# Fitting a minibinder to the helical surface of ribonuclease VapC

The site considered here on ribonuclease VapC poses a mixed chemical problem. Its helices display aromatic and aliphatic side chains alongside small glycines and alanines, with charged residues among them and on the neighboring loops. A binder has to fit this uneven surface while compensating for any polar groups it takes out of water.

The target sequence: MSSIGPSLLDTNIVSETMKRRPDDRVLRFLDKTESSDLYLSVLTLGELRKGVIWKARTDPQGAIALGAWVDGLEFSFADRILGIDAAVSRTWGELSAQRSRPIIDTLLAATAIHHRLTLITRNVKDVYDIPVQVFNPWATPVQ

The starting minibinder, 66 residues long: SLLLYLRLTEKWIKEAKDALKKSKSKKRRKRLKKAIKALKKSFKIMYNRYKNSPPNDDPFGDDVFQ

Backbone model:
């Protein structure tokens, strides 16, 4: 019961590994999940690169390490990094017309729908009314 | 914790090495070699920080995303 199948990672899942005090539940989820089951959006890579640039302002050596880690992620996940095509864009538009939604989160949900992936996210309430399977590792029991 | 980051990075290095052994594509093999090199660079920097830090310090500092 620990495997949820092919999954699209929200940026917050990946960025959690870079926090000062990462949540162990998220790290355990990543540790026990085969990377071949994990997918990323091009949007997530963009947000990670933004983070590397921001980190360089206060911690240049840490930013070098973080940038190298993102490079490794990009190269190793190359065939599992998903772009935004016309089909994903159509789904995004339909969802956005229903009510005001955060743009990036809605694009990730649309990507997960199009590729039939479970969306791994902390923000379940923003996608509760969207026809996508959702899993929140932050809600996993600590016991 | 930094130890979990190091362990996850090692896991992904191993998975990239295993994929490299199985791949016949020159393009994919080149990408996997670059992935391994990049992940090892990150690991080396962060491991050196881990060795030189007091216990339970987080050498990355503040969150990348706020």
């Amino acid at each position: 019961m620990s495997s949820i199948g092919p999954s699209l990672l929200d940026t917050n899942i990946v960025s959690e590994t870079m926090k000062r005090r990462p949540d162990d539940r998220v790290l355990r989820f990543l540790d026990k999940t085969e990377s071949s089951d994990l997918y990323l959006s091009v949007l997530t890579l963009g947000e990670l690169r933004k983070g590397v640039i921001w980190k360089a302002r206060t911690d240049p050596q840490g930013a070098i390490a973080l940038g190298a880690w993102v490079d490794g992620l990009e190269f190793s996940f190359a065939d599992r990094i998903l772009g935004i095509d016309a089909a994903v864009s159509r789904t995004w538009g339909e969802l956005s017309a229903q009510r005001s939604r955060p743009i990036i989160d809605t694009l990730l949900a649309a990507t997960a729908i199009h590729h039939r992936l479970t969306l791994i996210t902390r923000n379940v309430k923003d996608v509760y009314d969207i026809p996508v399977q959702v899993f929140n590792p932050w809600a996993t029991p600590v016991q | 914790s930094l130890l979990l980051y190091l362990r996850l990075t090692e896991k992904w290095i191993k998975e990239a090495k295993d994929a490299l052994k199985k791949s016949k594509s020159k393009k994919r093999r080149k990408r996997l070699k670059k992935a391994i090199k990049a992940l090892k660079k990150s690991f080396k920097i962060m491991y050196n920080r881990y060795k030189n830090s007091p216990p339970n310090d987080d050498p990355f500092g503040d969150d990348v995303f706020q």

The binder has two helices followed by a long C-terminal loop. Each round makes one or more substitutions in the parent, meaning the best design so far, and is judged against it. All structures and outcomes are computed rather than measured, so every statement about binding is a prediction from a modelled interface. Residues of VapC are marked as the target's; all others belong to the binder.

## Round 1: R31F

R31F is predicted to be neutral, and the parent stays. In helix 2, R31 lies against target A78. Phenylalanine keeps that contact and also reaches target F75. Pairing aromatic rings is often favorable, but here the added contact brings no evident advantage.

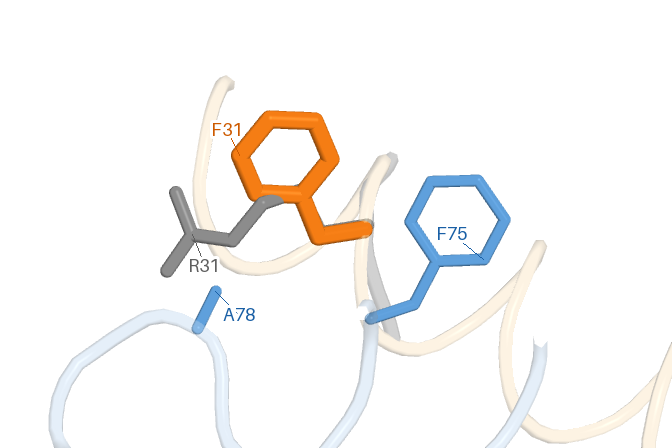
R31F beside target F75 and A78, with the old side chain in gray, the new one in orange and target residues in blue. Dashes in these pictures mark polar contacts in a single prediction; the text goes by what most predictions agree on, which may be fewer bonds.

## Round 2: D57V

D57V is predicted to improve binding and is carried forward. The loop aspartate has no steady contact with the target, whereas V57 hydrogen-bonds through its backbone to target R20. Elsewhere, R7 gains a salt bridge with target D31. Since the valine side chain cannot hydrogen-bond, its effect is probably indirect: its branched shape, or the loss of a charge, may favor a better loop conformation.

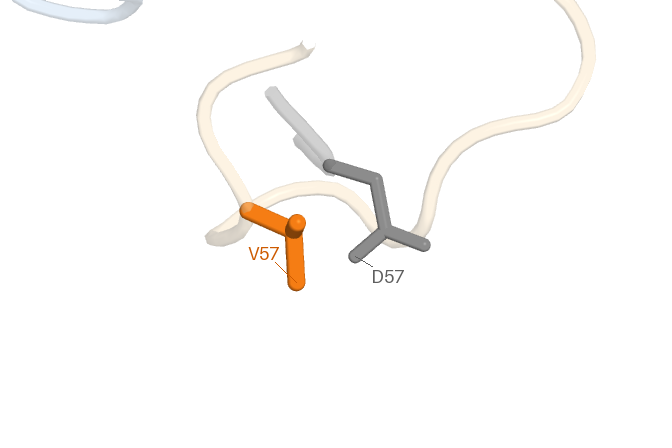
D57V, with no target residue close enough to be drawn.

## Round 3: K11F/D62Q

With K11F/D62Q, the modelled interface deteriorates sharply, and the pair is dropped. K11 in helix 1 donates a hydrogen bond to the backbone of target T33, which a phenylalanine side chain cannot do, and F11 finds no steady partner. In the loop, Q62 loses the aspartate's faint contact with target K55. The R7 salt bridge and the packing of L8 on target L30 also disappear. This suggests a loosened helix 1, although neither substitution is tested alone.

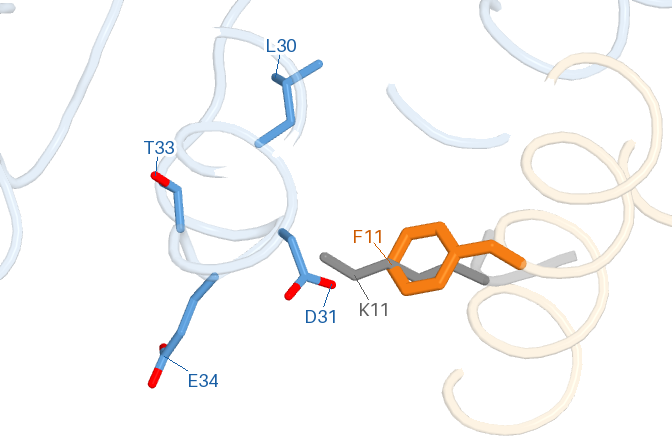
K11F with target L30, D31, T33 and E34.

## Round 4: L4V/D58L

L4V/D58L performs about as well as the parent in silico and is not kept. In helix 1, L4 touches target T17, P22 and L27, while the shorter valine reaches only the last. In the loop, L58 still rests on target K19 and R20 but gives up the aspartate's hydrogen bond to the latter's backbone. F60 gains packing as R7 and L8 lose contacts, so gains and losses may cancel.

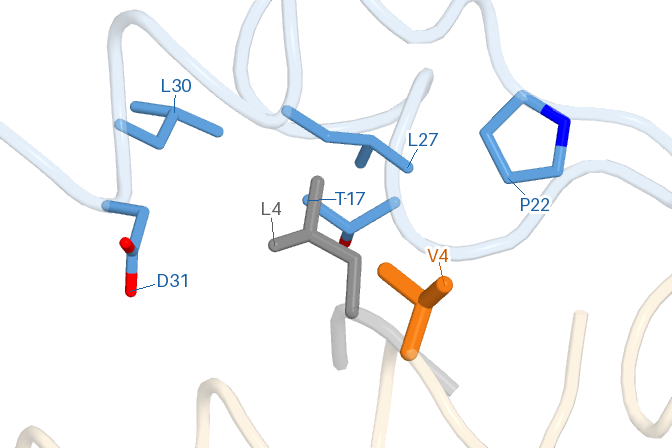
L4V with target T17, P22, L27, L30 and D31.

## Round 5: E10K/A35L

E10K/A35L outperforms the parent in silico and replaces it. Position 10 in helix 1 makes no steady target contact with either side chain. In helix 2, A35 touches target F75 and S76, whereas leucine lies against target D71 and F75. W12 gains packing on target G72 and S76 and a hydrogen bond to that serine, while L4, R7 and L8 lose contacts. The larger nonpolar side chain at 35 is a plausible cause, but the pair does not isolate it.

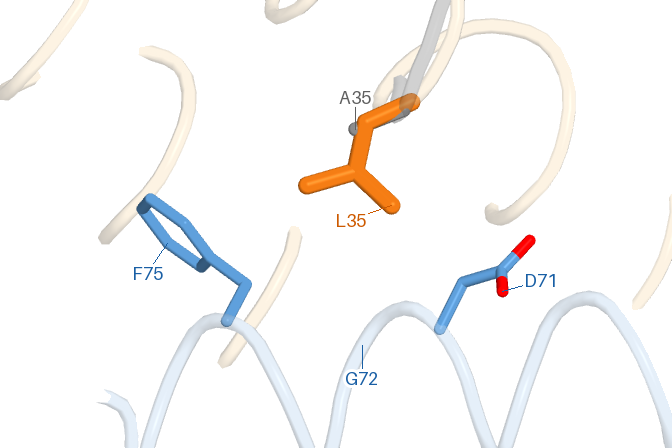
A35L with target D71, G72 and F75, the old binder laid onto the new pose.

## Round 6: A38I/G61E

A38I/G61E leaves predicted binding essentially unchanged, so the parent stands. A38 in helix 2 only grazes target A68, while isoleucine packs against target A68 and D71. In the loop, E61 loses the glycine's marginal contact with target K55, and F60 leaves target M18. Closer helix packing may be offset by a poorer loop fit.

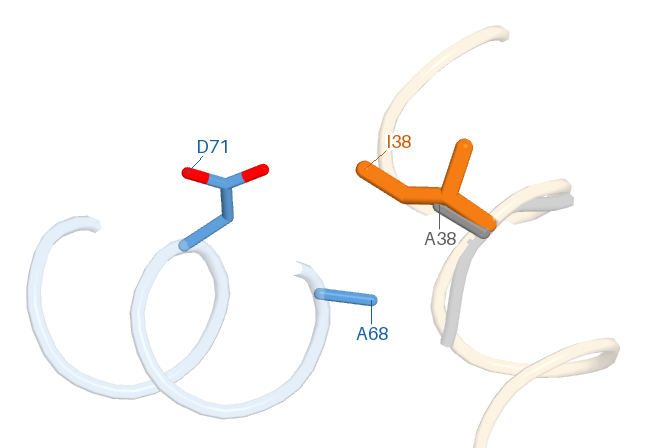
A38I beside target A68 and D71.

## Round 7: L2D/Y5F

L2D/Y5F is predicted to be neutral and is not carried forward. Position 2, near the N-terminus, has no steady target contact before or after. In helix 1, F5 preserves the tyrosine's packing on target M18 and W69. Removing the hydroxyl costs a hydrogen bond to the backbone of target A65, while the F5 backbone bonds to target T17 and W69. The ring seems to matter more than its hydroxyl.

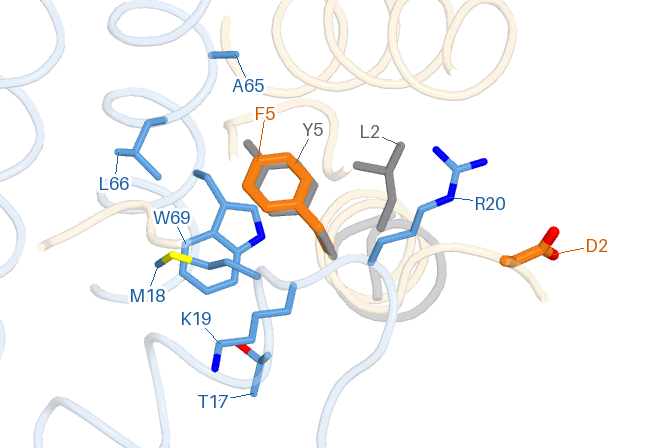
L2D/Y5F with target T17, M18, K19, R20, A65, L66 and W69.

## Round 8: L39F/F65H

L39F/F65H is predicted to impair binding, and the parent is retained. In helix 2, F39 extends the leucine's contact with target G72 to target A68 and D71. In the loop, however, F65 packs among target S15, M18, L48, G51 and L66, whereas histidine merely brushes target E47. W12 and E15 also lose hydrogen bonds to target S76. A reasonable inference is that the more polar ring suits this largely nonpolar patch poorly, though L39F may contribute.

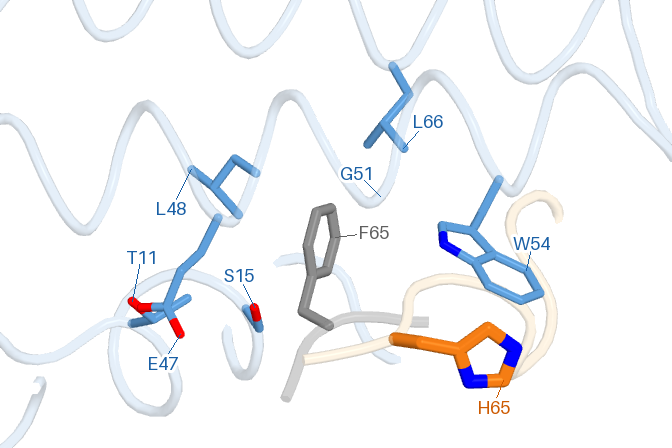
F65H with target T11, S15, E47, L48, G51, W54 and L66.

## Round 9: L4Q/K41V

L4Q/K41V underperforms in silico and is set aside. L4 packs against target T17, but glutamine only skims that residue and target K19 and P22. Position 41 in helix 2 hardly reaches target I64 with either side chain. W12 and E15 again lose their bonds to target S76. Losing nonpolar packing at the start of helix 1 may be responsible, although the two substitutions cannot be separated.

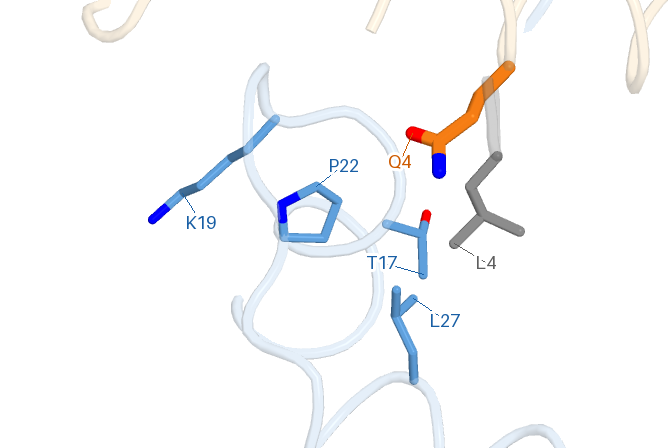
L4Q with target T17, K19, P22 and L27.

## Round 10: L35S

L35S is predicted to diminish binding, so leucine stays. Serine trades the leucine's packing on target D71 and F75 for contact with target G72, F75 and S76, hydrogen-bonding to the glycine's backbone and to the serine. The pose shifts: L4, R7 and L8 gain contacts, but W12 loses those with target G72 and S76.

This largely reverses the changes of round 5, suggesting that nonpolar bulk at 35 supports a better pose than a small side chain does. New hydrogen bonds need not help, because they replace bonds to water.

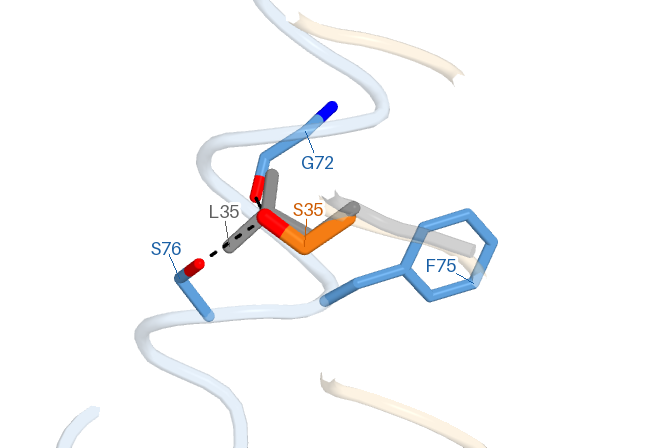
L35S with target G72, F75 and S76, the old binder laid onto the new pose.

## Round 11: W12M/D58Q

The modelled interface holds steady with W12M/D58Q, and the parent is unchanged. In helix 1, methionine keeps the tryptophan's packing on target W69, G72 and L73 but loses target S76, hydrogen bond included. In the loop, Q58 replaces glancing contacts with packing on target K19 and a bond to the backbone of target R20. Either the W12 hydrogen bond is dispensable or other gains compensate, so its loss alone may not explain earlier outcomes.

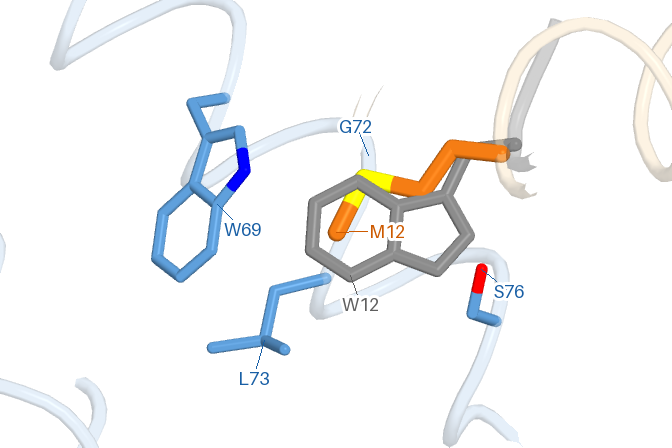
W12M with target W69, G72, L73 and S76.

## Round 12: L32Q/Y50L

L32Q/Y50L matches the parent in silico and is not adopted. Both positions lie in helix 2. Q32 loses the leucine's contact with target F75, while L50, like the tyrosine, packs against target R20 and bonds to it through the backbone. A backbone hydrogen bond can survive a considerable change of side chain.

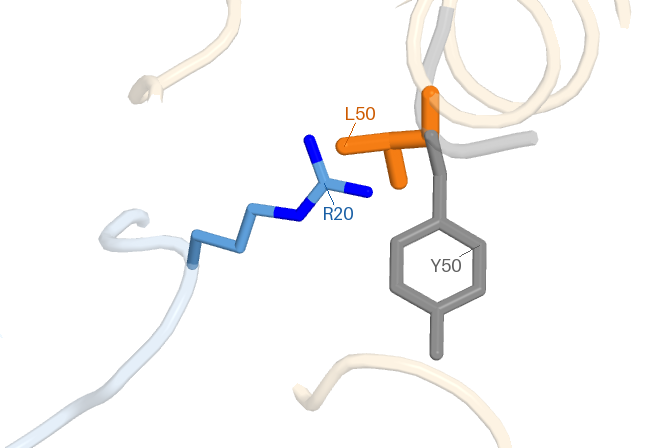
Y50L beside target R20.

## Round 13: F60I/D63F

F60I/D63F is predicted to boost binding and becomes the parent. In the loop, D63 has no steady target contact, but phenylalanine settles among target M18, L48, G51, V52 and L66. I60 keeps the packing on target M18 and L66 and the backbone bond to target K55, though it no longer packs on that lysine.

The loop also reorganizes: D62 gains a backbone bond to target K55, and F65 leaves target S15, M18 and L48. F63 appears to take over the nonpolar patch, possibly with help from the smaller residue at 60.

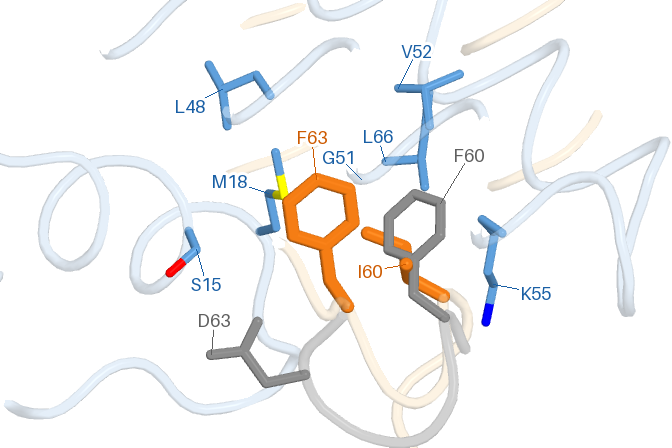
F60I/D63F with target S15, M18, L48, G51, V52, K55 and L66.

## Round 14: R49P/F63L

R49P/F63L is predicted to be strongly deleterious and is discarded. Proline removes the salt bridge from R49 to target D59 and, lacking an amide hydrogen, may disturb helix 2. L63 retains only target G51 and L66 from the phenylalanine's patch. P54 and P55 also lose backbone bonds to target R20. Either substitution, or both, could account for the large decline.

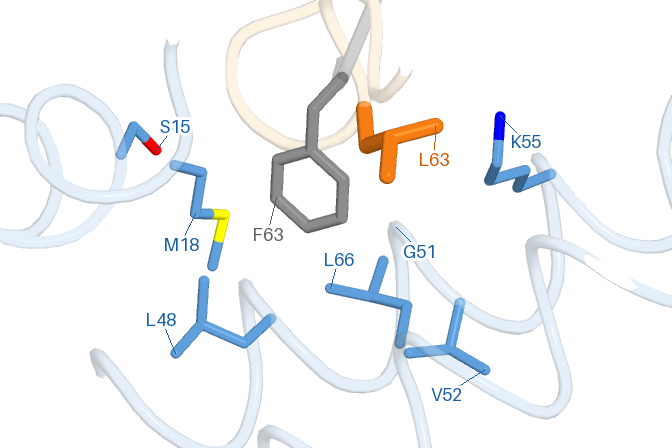
F63L with target S15, M18, L48, G51, V52, K55 and L66.

## Round 15: I60V/F63R

With I60V/F63R the modelled interface deteriorates, so the parent remains. Valine keeps target M18 and the backbone bond to target K55 but no longer reaches target L66. R63 makes no steady contact, as might be expected when a charged group faces a nonpolar patch. P54 and D62 lose backbone bonds as well. Both substitutions reduce hydrophobic packing, which probably underlies the result.

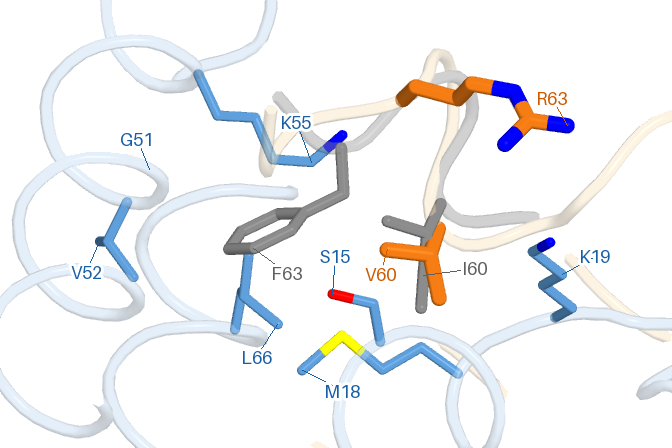
I60V/F63R with target S15, M18, K19, G51, V52, K55 and L66.

## Round 16: I45K/M46Q

I45K/M46Q is predicted to impair binding and is not kept. In helix 2, I45 and M46 both cover target A65. Lysine leaves it to hydrogen-bond with target Q61, while glutamine keeps the contact with a more polar side chain. Y5 loses its bond to the backbone of target A65, amid other gains and losses. The alanine's methyl group seems better served by nonpolar neighbors.

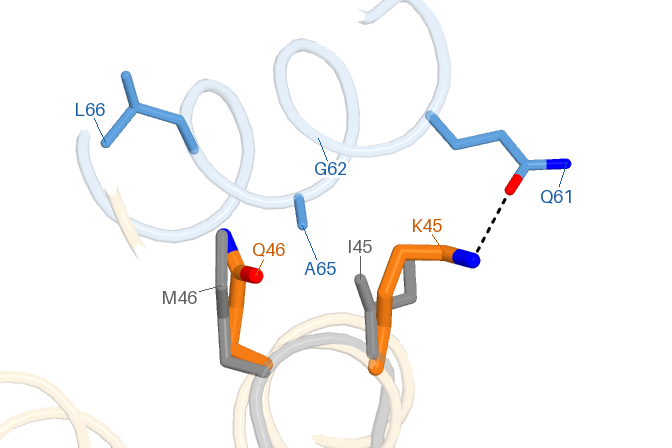
I45K/M46Q with target Q61, G62, A65 and L66.

## Round 17: L3F/S42N

Predicted binding changes little with L3F/S42N, and the parent stays. Near the N-terminus, F3 adds target K19 to the leucine's contact with target R20. In helix 2, N42 still sits against target A65 but lacks the serine's hydrogen bond to its backbone. That bond appears dispensable, unless gains such as a bond from R49 to target Q61 mask its loss.

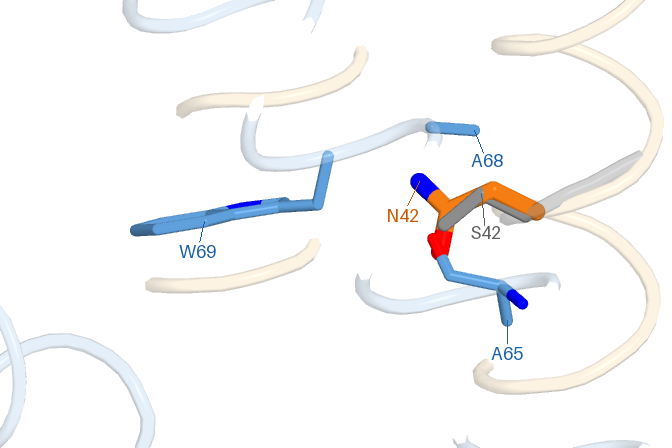
S42N with target A65, A68 and W69.

## Round 18: S42L

S42L underperforms severely in silico, and serine is retained. S42 packs against target A65 and bonds to its backbone, but the leucine variant cannot be placed reliably on the target, so there are no new contacts to compare. Since asparagine is tolerated without that bond, leucine's bulkier, wholly nonpolar side chain may fit poorly where the helices meet. That remains an inference.

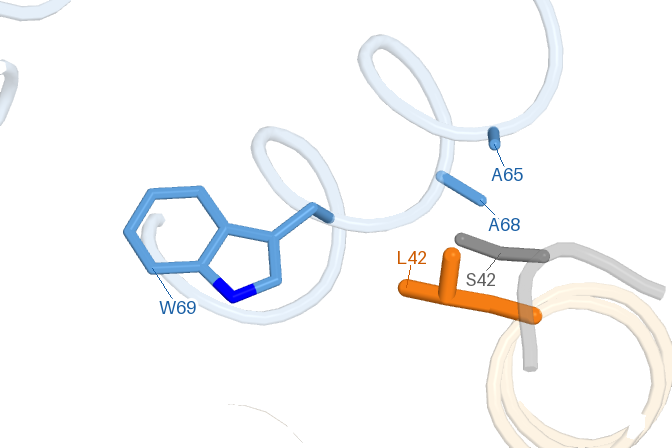
S42L with target A65, A68 and W69.

## Round 19: L8P

L8P is predicted to be deleterious and is not carried forward. L8 makes only light contact with target T17 and W69, and proline has no steady partner. Farther away, A19 loses target F75 and D58 loses its packing on target R20. So small a local loss hardly explains the outcome; distortion of helix 1 by proline is the likelier cause.

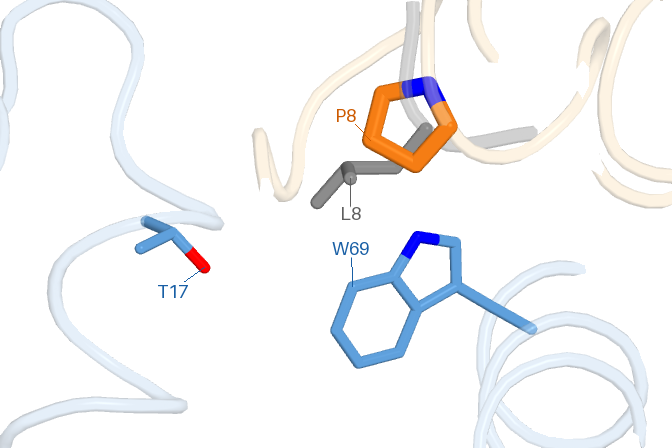
L8P with target T17 and W69.

## What this target wants from a binder

The best design is the parent established in round 13, carrying E10K/A35L/D57V/F60I/D63F. It far outperforms the starting design in silico, and its interface is predicted with confidence.

Its sequence: SLLLYLRLTKKWIKEAKDALKKSKSKKRRKRLKKLIKALKKSFKIMYNRYKNSPPNVDPIGDFVFQ

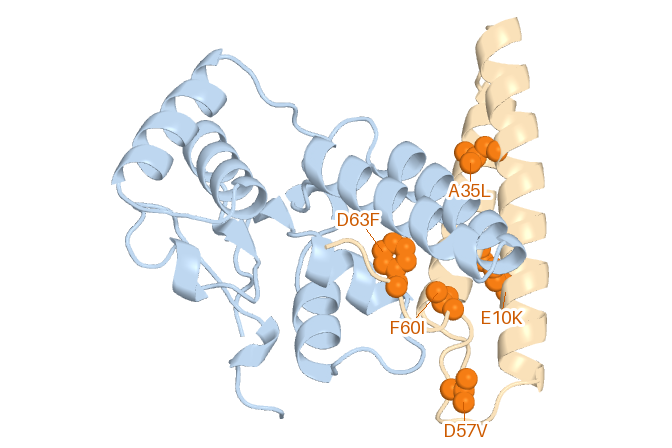
The whole final complex, with the target in pale blue, the binder in pale orange and side chains that differ from the start as orange spheres.

The predictions favor nonpolar cover for the patch formed by target M18, L48, G51, V52 and L66. An aromatic F63 beside an aliphatic I60 provides it, although these positions are only ever changed in double substitutions. Around them, the loop's backbone hydrogen-bonds to target R20 and K55, and valine is favored over aspartate at 57.

Along the helices, the models favor leucine at 35 against target D71 and F75, an aromatic ring at 5 and a large hydrophobic side chain at 12 against target W69, and nonpolar residues at 45 and 46 over target A65. Position 42 suits a compact polar side chain, serine or asparagine. A nonpolar residue at 4 and the salt bridge from R49 to target D59 also look worth preserving, on the evidence of paired substitutions.

The predictions disfavor proline within the helices, leucine at 42, and polar or charged replacements for the side chains covering the main nonpolar patches, even when those replacements offer a new hydrogen bond.